A binder to an exposed β-sheet has to satisfy a chemically mixed surface, where aromatic and aliphatic side chains lie among charged ones and any polar group that is covered must give up its water. The sheet here belongs to a DUF2283 domain-containing protein from Bacillota, and a 94-residue minibinder lays two helices against it. All structures and binding effects are evaluated by computer, and none is measured.

Target sequence: MFVQNLQGNIKYSYDYDHDVLYIYFGEPKVSYDDEAAPGVFIRFSEEDDVITGVVIMDYKKRDVDAVTKHIPIHINFHSINEQLH

Starting binder: QTRLEQLQQQLRALQQDFSGQFGDFRIAYYDMRQPEIKLEAAEAAGDLELAGVNRERLAAPLAEFRRYARIYSRITNDFVARSFPLDQQIAAAQ

A model of the two together, with the target as the first chain:
């Protein structure tokens, strides 16, 4: 169901049943979600508004270069996609 | 072996429960997105009648999605908090 990888402080998990990619940064923090683009949600810490994660719905249907424009940090989606296959 | 298998089983159970709850959120999201996409397309085409129709159709699903999205953030917080220590323990046991 989920595939996870830990590289540096970035963890990602992919839900094959729903085609959702979850990306988490650092230790868990109580967070809220903001939709930066349709189906692309950025998680922010309620305490200090630091980015804590990204959630991407319909992930395999997306052009990763287009998604990158909405995410304020660098994520190597090509590397992630290689591990999901 | 047995400890690792128990940790993996616990993580799978958390993931499955979260995936089910996310499924409910996903339904609410797509119910909202269907008229929203049609509204955006109608506005881009300058079709004011079709834009008006889809704006009306969007109102209820959008309100429901916003209500659900607030609940989902709390569910996601719980999942991340519970799964993180299991992830670390599994990595250490491998």
């Amino acid at each position: 169901m989920f595939v996870q990888n830990l590289q540096g402080n970035i963890k990602y998990s992919y839900d094959y049943d729903h085609d959702v990619l979850y990306i988490y940064f650092g230790e868990p923090k109580v967070s809220y979600d903001d939709e930066a683009a349709p189906g692309v949600f950025i998680r922010f810490s309620e305490e200090d508004d630091v980015i804590t994660g990204v959630v991407i719905m319909d992930y395999k249907k997306r052009d990763v270069d287009a998604v990158t424009k909405h995410i304020p940090i660098h994520i190597n989606f090509h590397s992630i996609n290689e591990q999901l296959h | 072996q047995t400890r690792l298998e128990q940790l993996q089983q616990q993580l799978r159970a958390l993931q499955q429960d979260f995936s089910g709850q996310f499924g409910d959120f996903r339904i609410a999201y797509y119910d909202m997105r269907q008229p929203e996409i049609k509204l955006e397309a109608a506005e881009a085409a300058g079709d004011l009648e079709l834009a008006g129709v889809n704006r009306e159709r969007l109102a209820a699903p959008l309100a429901e999605f916003r209500r659900y999205a607030r609940i989902y953030s709390r569910i996601t917080n719980d999942f991340v908090a519970r799964s993180f220590p299991l992830d670390q323990q599994i990595a250490a046991a491998q």

Residues belong to the binder unless marked as the target's. Each variant is compared with the parent sequence, the best design up to that point.

F25W enlarges a first-helix ring that rests on target F41. From what the model says, it likely has little effect on binding, and it is not kept. The tryptophan holds that contact and also reaches target M57, so there seems to be room for a larger ring but no reward for it.

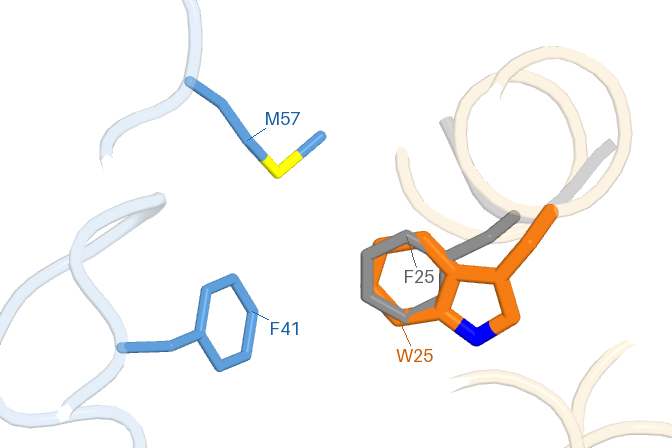
F25W beside target F41 and M57, with the old side chain gray, the new one orange and target residues blue. Each close-up shows one of several predicted models, with close polar atoms joined by dashes; a bond that most other predictions lack is treated as absent in the text.

F18I+S19L replaces a ring lying against target F2 and Y22, and a serine that touches target F2 and hydrogen-bonds to target D15 and H18. The prediction is a far worse binder. I18 finds no lasting contact, while L19 meets target F2 and D15 without hydrogen bonding. Either the lost ring or a hydrocarbon covering a carboxylate could be responsible.

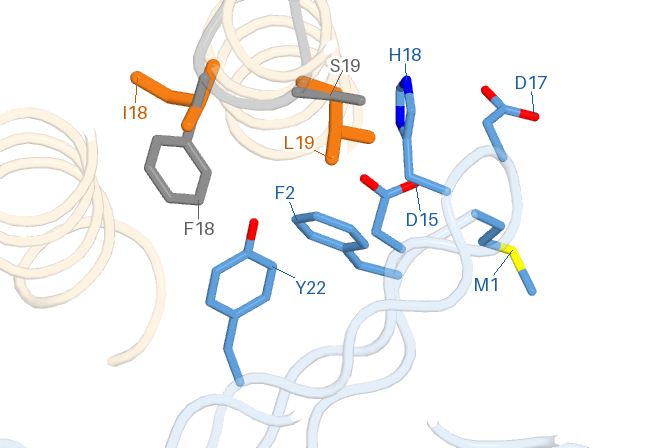
F18I+S19L with target F2, D15, H18 and Y22.

F25H+F79K+F84M removes three phenylalanines, which respectively contact target F41, graze target Y24, and lie on target E27 and P28. Predicted affinity weakens sharply. The model cannot place this variant with confidence, so its contacts are unknown, though the loss of so much nonpolar surface is a plausible cause.

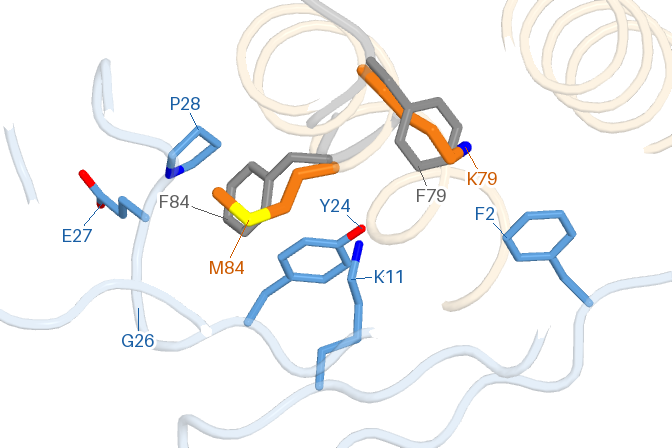
F79K+F84M overlaid on the parent's pose, near target Y24, E27 and P28.

Y72F+V80H alters a second-helix tyrosine that only brushes target Y22 and a valine set against target Y24 and P28. Placed in the parent sequence, the pair shifts predicted binding favorably, and both edits are carried forward. F72 now settles against target Y22, H80 keeps the valine's partners, and neighboring F79 closes on target Y24. Better packing around the two target tyrosines may explain the gain, but neither edit is tested alone.

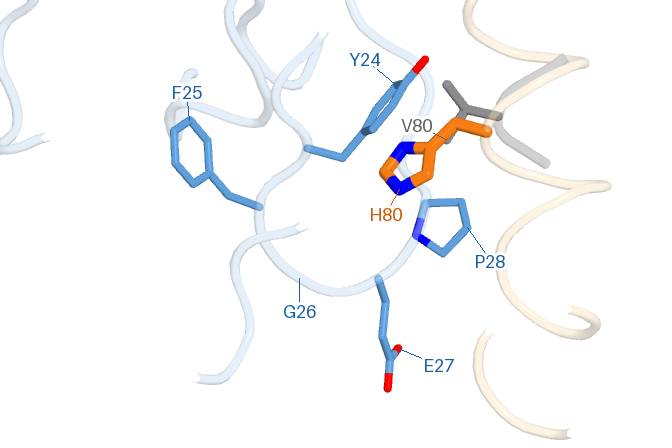
V80H with target Y24 and P28.

Y29H+F79H+A81T changes a tyrosine over target G39 and M57, the ring on target Y24, and an alanine at the fringe of target P28. Should these edits be adopted, the target is expected to be held about equally tightly, so the parent stands. H29 and H79 hydrogen-bond to target E35 and Y24 respectively, and T81 stays peripheral. The new bonds may only repay the cost of stripping water from the histidines.

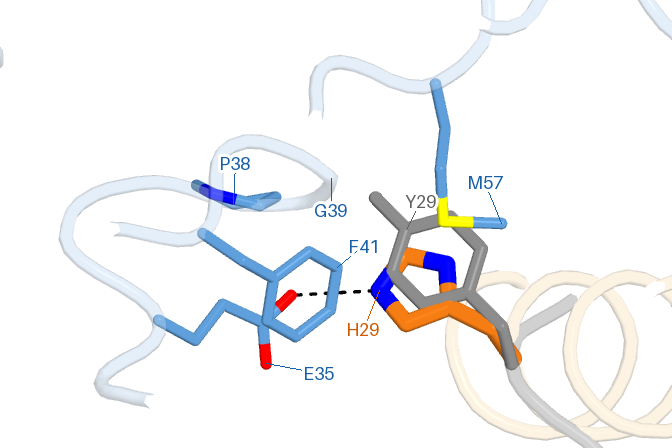
Y29H among target E35, G39 and M57.

F22L+F84V shrinks one ring seated on target H18, V20 and M57 and another on target E27 and P28. According to the model, this likely diminishes binding. L22 touches target D15 and V20 but loses the other two partners, and V84 merely skims target Y24. The smaller side chains probably cannot cover what the rings did.

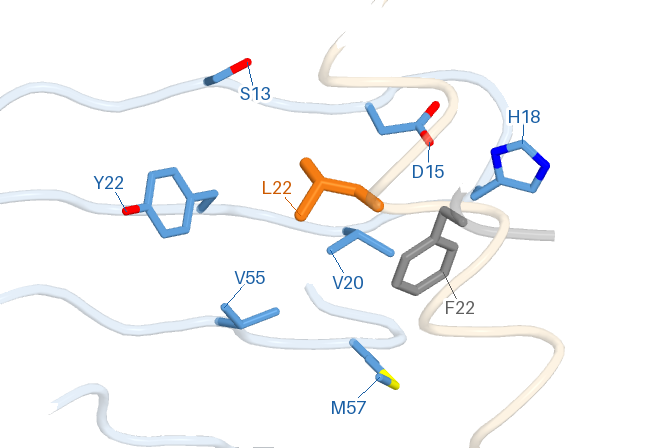
F22L with target D15, H18, V20 and M57.

F84Y adds a hydroxyl to the ring on target E27 and P28. The computed result is essentially no change in binding, and the parent is retained. The tyrosine covers the same loop residues, suggesting that the ring does the work.

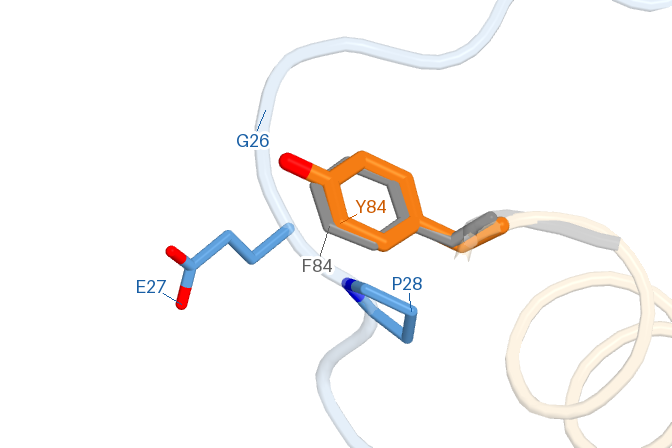
F84Y against target G26, E27 and P28.

H80I puts an aliphatic side chain in place of the histidine on target Y24 and P28. This leaves predicted affinity about as it is, and H80 stays. Isoleucine touches both partners, so the position appears to need packing more than any particular histidine chemistry.

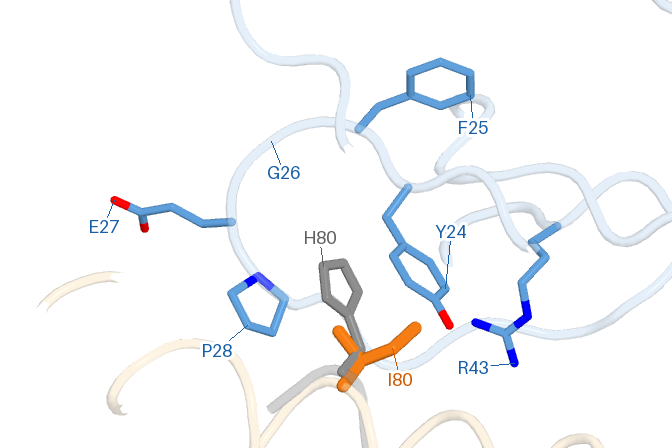
H80I with target Y24 and P28.

R33H+F84Y shortens an arginine lying along target P38 and again changes the ring on target E27 and P28. In the parent sequence, the pair shifts modelled binding unfavorably. H33 still touches the proline and Y84 adds target G26, but Y30 loses its packing on target D58, and F65 on target F41. Since F84Y alone is neutral, R33H is the likelier cause.

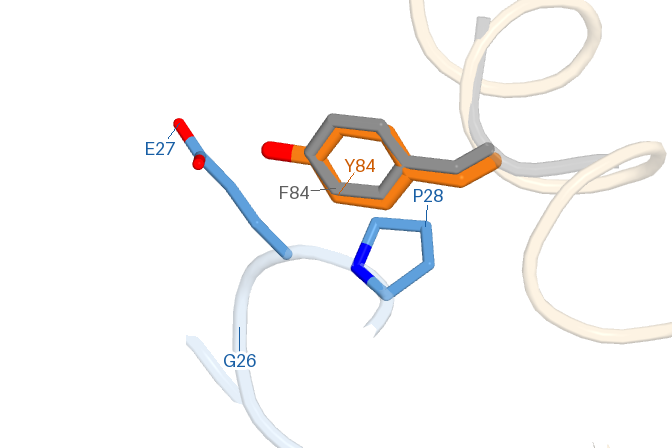
F84Y, from R33H+F84Y, beside target G26, E27 and P28.

Y29F removes the hydroxyl from the ring over target G39 and M57. With this edit adopted, the target is predicted to be held more tightly, and F29 enters the parent sequence. The ring keeps both contacts and adds target P38. The tyrosine had no hydrogen bond to the target in the preceding parent, so a fully nonpolar ring probably fits this patch at a lower desolvation cost.

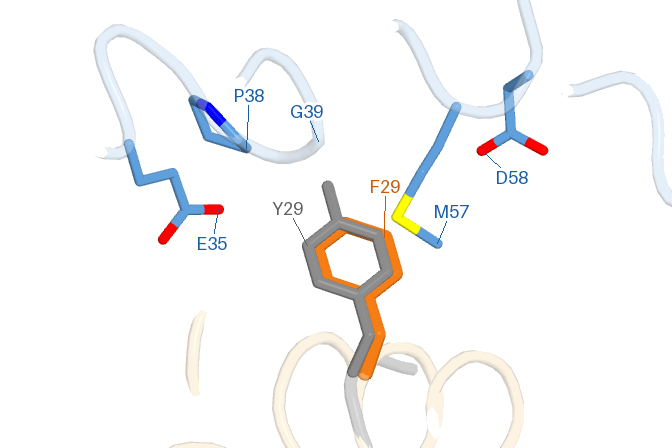
Y29F with target P38, G39 and M57.

L11F+R33P changes a leucine that scarcely reaches target Q4 and the arginine on target P38. The model indicates that binding likely falls steeply. Neither new residue keeps a stable contact with the target. Proline lacks a backbone NH and may distort the first helix, although L11F could share the blame.

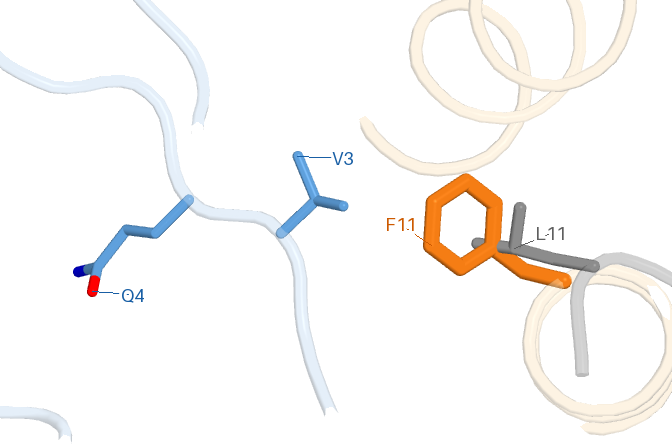
L11F near target V3 and Q4.

L39V+T76N+F84Y involves a leucine with no persistent target contact, a threonine against target R43, and the ring on target E27 and P28. The prediction is a better binder, and all three edits pass into the parent sequence. V39 remains out of contact and Y84 keeps the same partners. N76 retains target R43 while packing against and hydrogen-bonding to target Y24, and S73 gains bonds to target R43. This polar network is an attractive explanation, but T76N is never isolated.

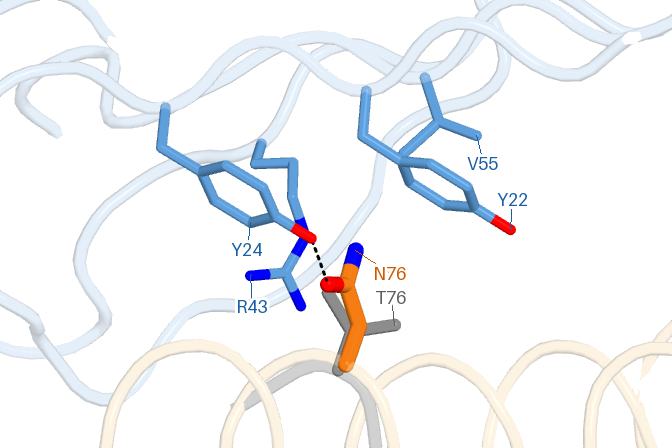
T76N with target Y24 and R43.

R26H+S73N+N77D edits an arginine on target H18, a serine bonded to target D33 and R43, and an asparagine that packs against target V30 and S31 and bonds to target R43 and the S31 backbone. Computed affinity weakens. H26 keeps its contact, N73 trades target D33 for the target S31 backbone, and D77 forms a salt bridge with target R43 but loses the packing. The new charge pair may not compensate for the original fit.

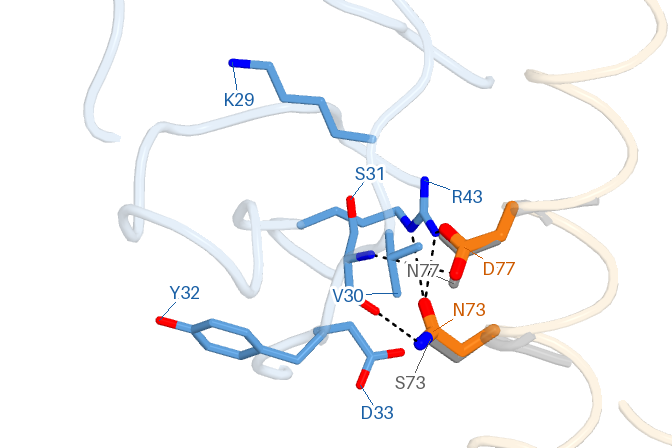
S73N+N77D with target V30, S31, D33 and R43.

D87E lengthens an aspartate that forms a salt bridge with target K11 and a hydrogen bond with target Q4. Placed in the parent sequence, it leaves predicted binding about where it was and is set aside. The bridge survives and the hydrogen bond goes, suggesting that the flexible lysine accepts either acid.

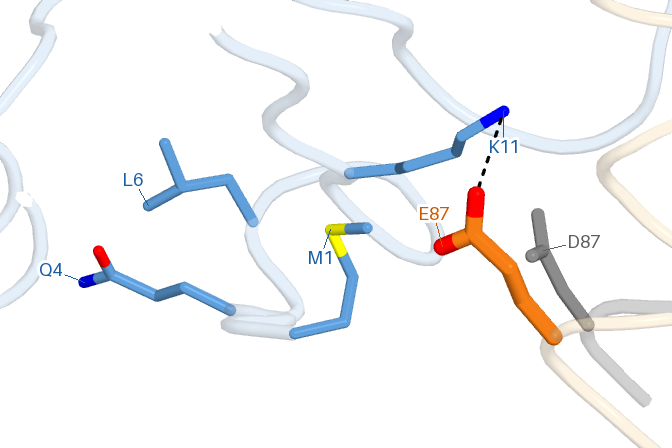
D87E with target Q4 and K11.

F18L+F29M+F79K replaces the rings on target Y22, on target P38, G39 and M57, and on target Y24. Should it be adopted, the target is expected to be held far more weakly. L18 has no stable contact and M29 keeps only target M57, though K79 lies along both target tyrosines and bonds to target S13. Lost aromatic packing is a likely reason, with each edit's share unknown.

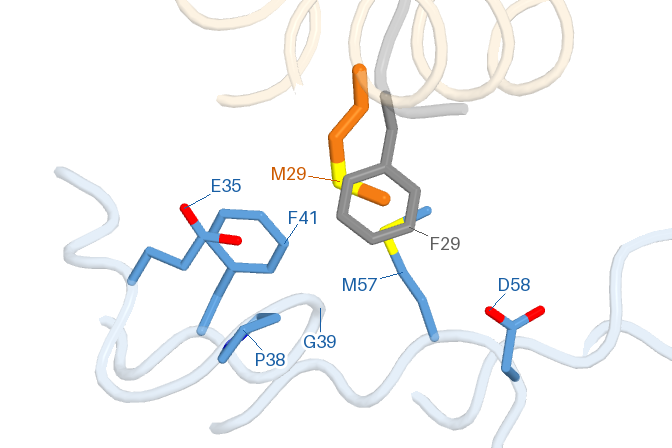
F29M with target P38, G39 and M57.

F18Y+F29V+N76L changes the same two first-helix rings, along with the asparagine that contacts target Y24 and R43. From the model, this likely diminishes binding greatly. Y18 disengages despite being aromatic, V29 touches target F41 and M57 but leaves the loop, and L76 packs against target Y22, R43 and V55 without the hydrogen bond. F22 also loses two partners, hinting that the first helix sits differently.

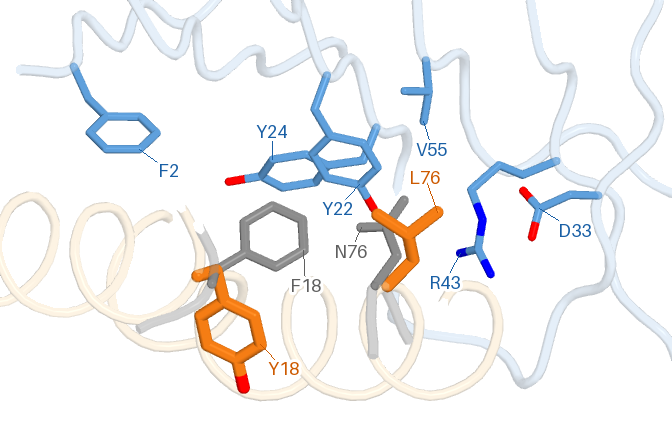
F18Y+N76L with target Y22, Y24, R43 and V55.

S83H enlarges a serine that hydrogen-bonds to target K11. The model predicts a far worse binder. The histidine gives up that bond, bonds to target S13 and Y24, and packs on the latter. Farther away, F22, F25 and F65 each lose a contact, so the bulkier side chain may gain its local interactions by disturbing the fit of the whole binder.

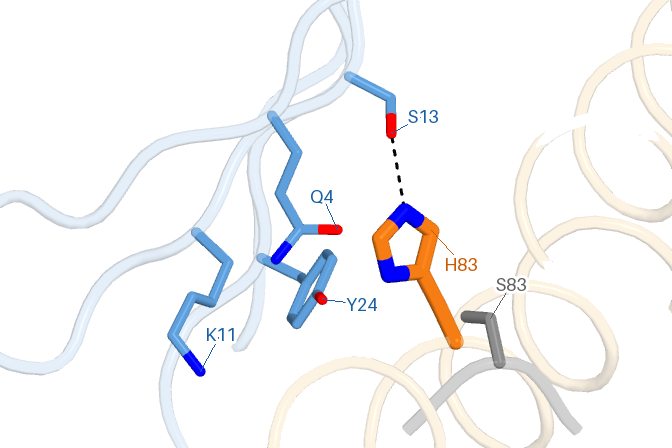
S83H with target K11, S13 and Y24.

The best design carries Y29F+L39V+Y72F+T76N+V80H+F84Y. It is predicted to bind far better than the starting binder, with a confidently modelled interface.

Final binder: QTRLEQLQQQLRALQQDFSGQFGDFRIAFYDMRQPEIKVEAAEAAGDLELAGVNRERLAAPLAEFRRYARIFSRINNDFHARSYPLDQQIAAAQ

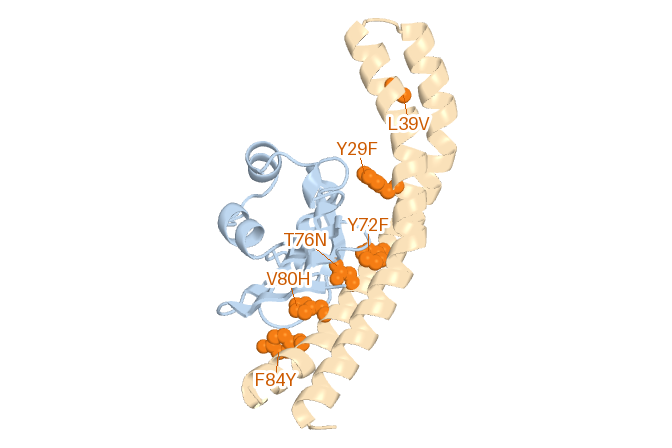
The final complex, with the target pale blue, the binder pale orange and the side chains that differ from the start as orange spheres.

The predictions favor a broad aromatic face on the binder. In the first helix, F18 meets target Y22, F22 covers target H18, V20 and M57, F25 meets target F41, and F29 lies over target P38, G39 and M57. Phenylalanine at 29 has the most direct support, and tryptophan is tolerated at 25. In the second helix, F65, F72 and F79 meet target F41, Y22 and Y24. Histidine or isoleucine serves at 80, and phenylalanine or tyrosine at 84.

Among the rings, the predictions favor compact polar side chains: S19 for target D15 and H18, S73, N76 and N77 around target R43, and S83 with an acid at 87 for target K11. Arginine is preferred at 33, beside target P38. They argue against histidine at 83, proline at 33 and replacing phenylalanine at 18 or 22, although all but the first are seen only in combined edits. An added hydrogen bond or salt bridge brings no assured gain in predicted binding, particularly when packing is lost along with it.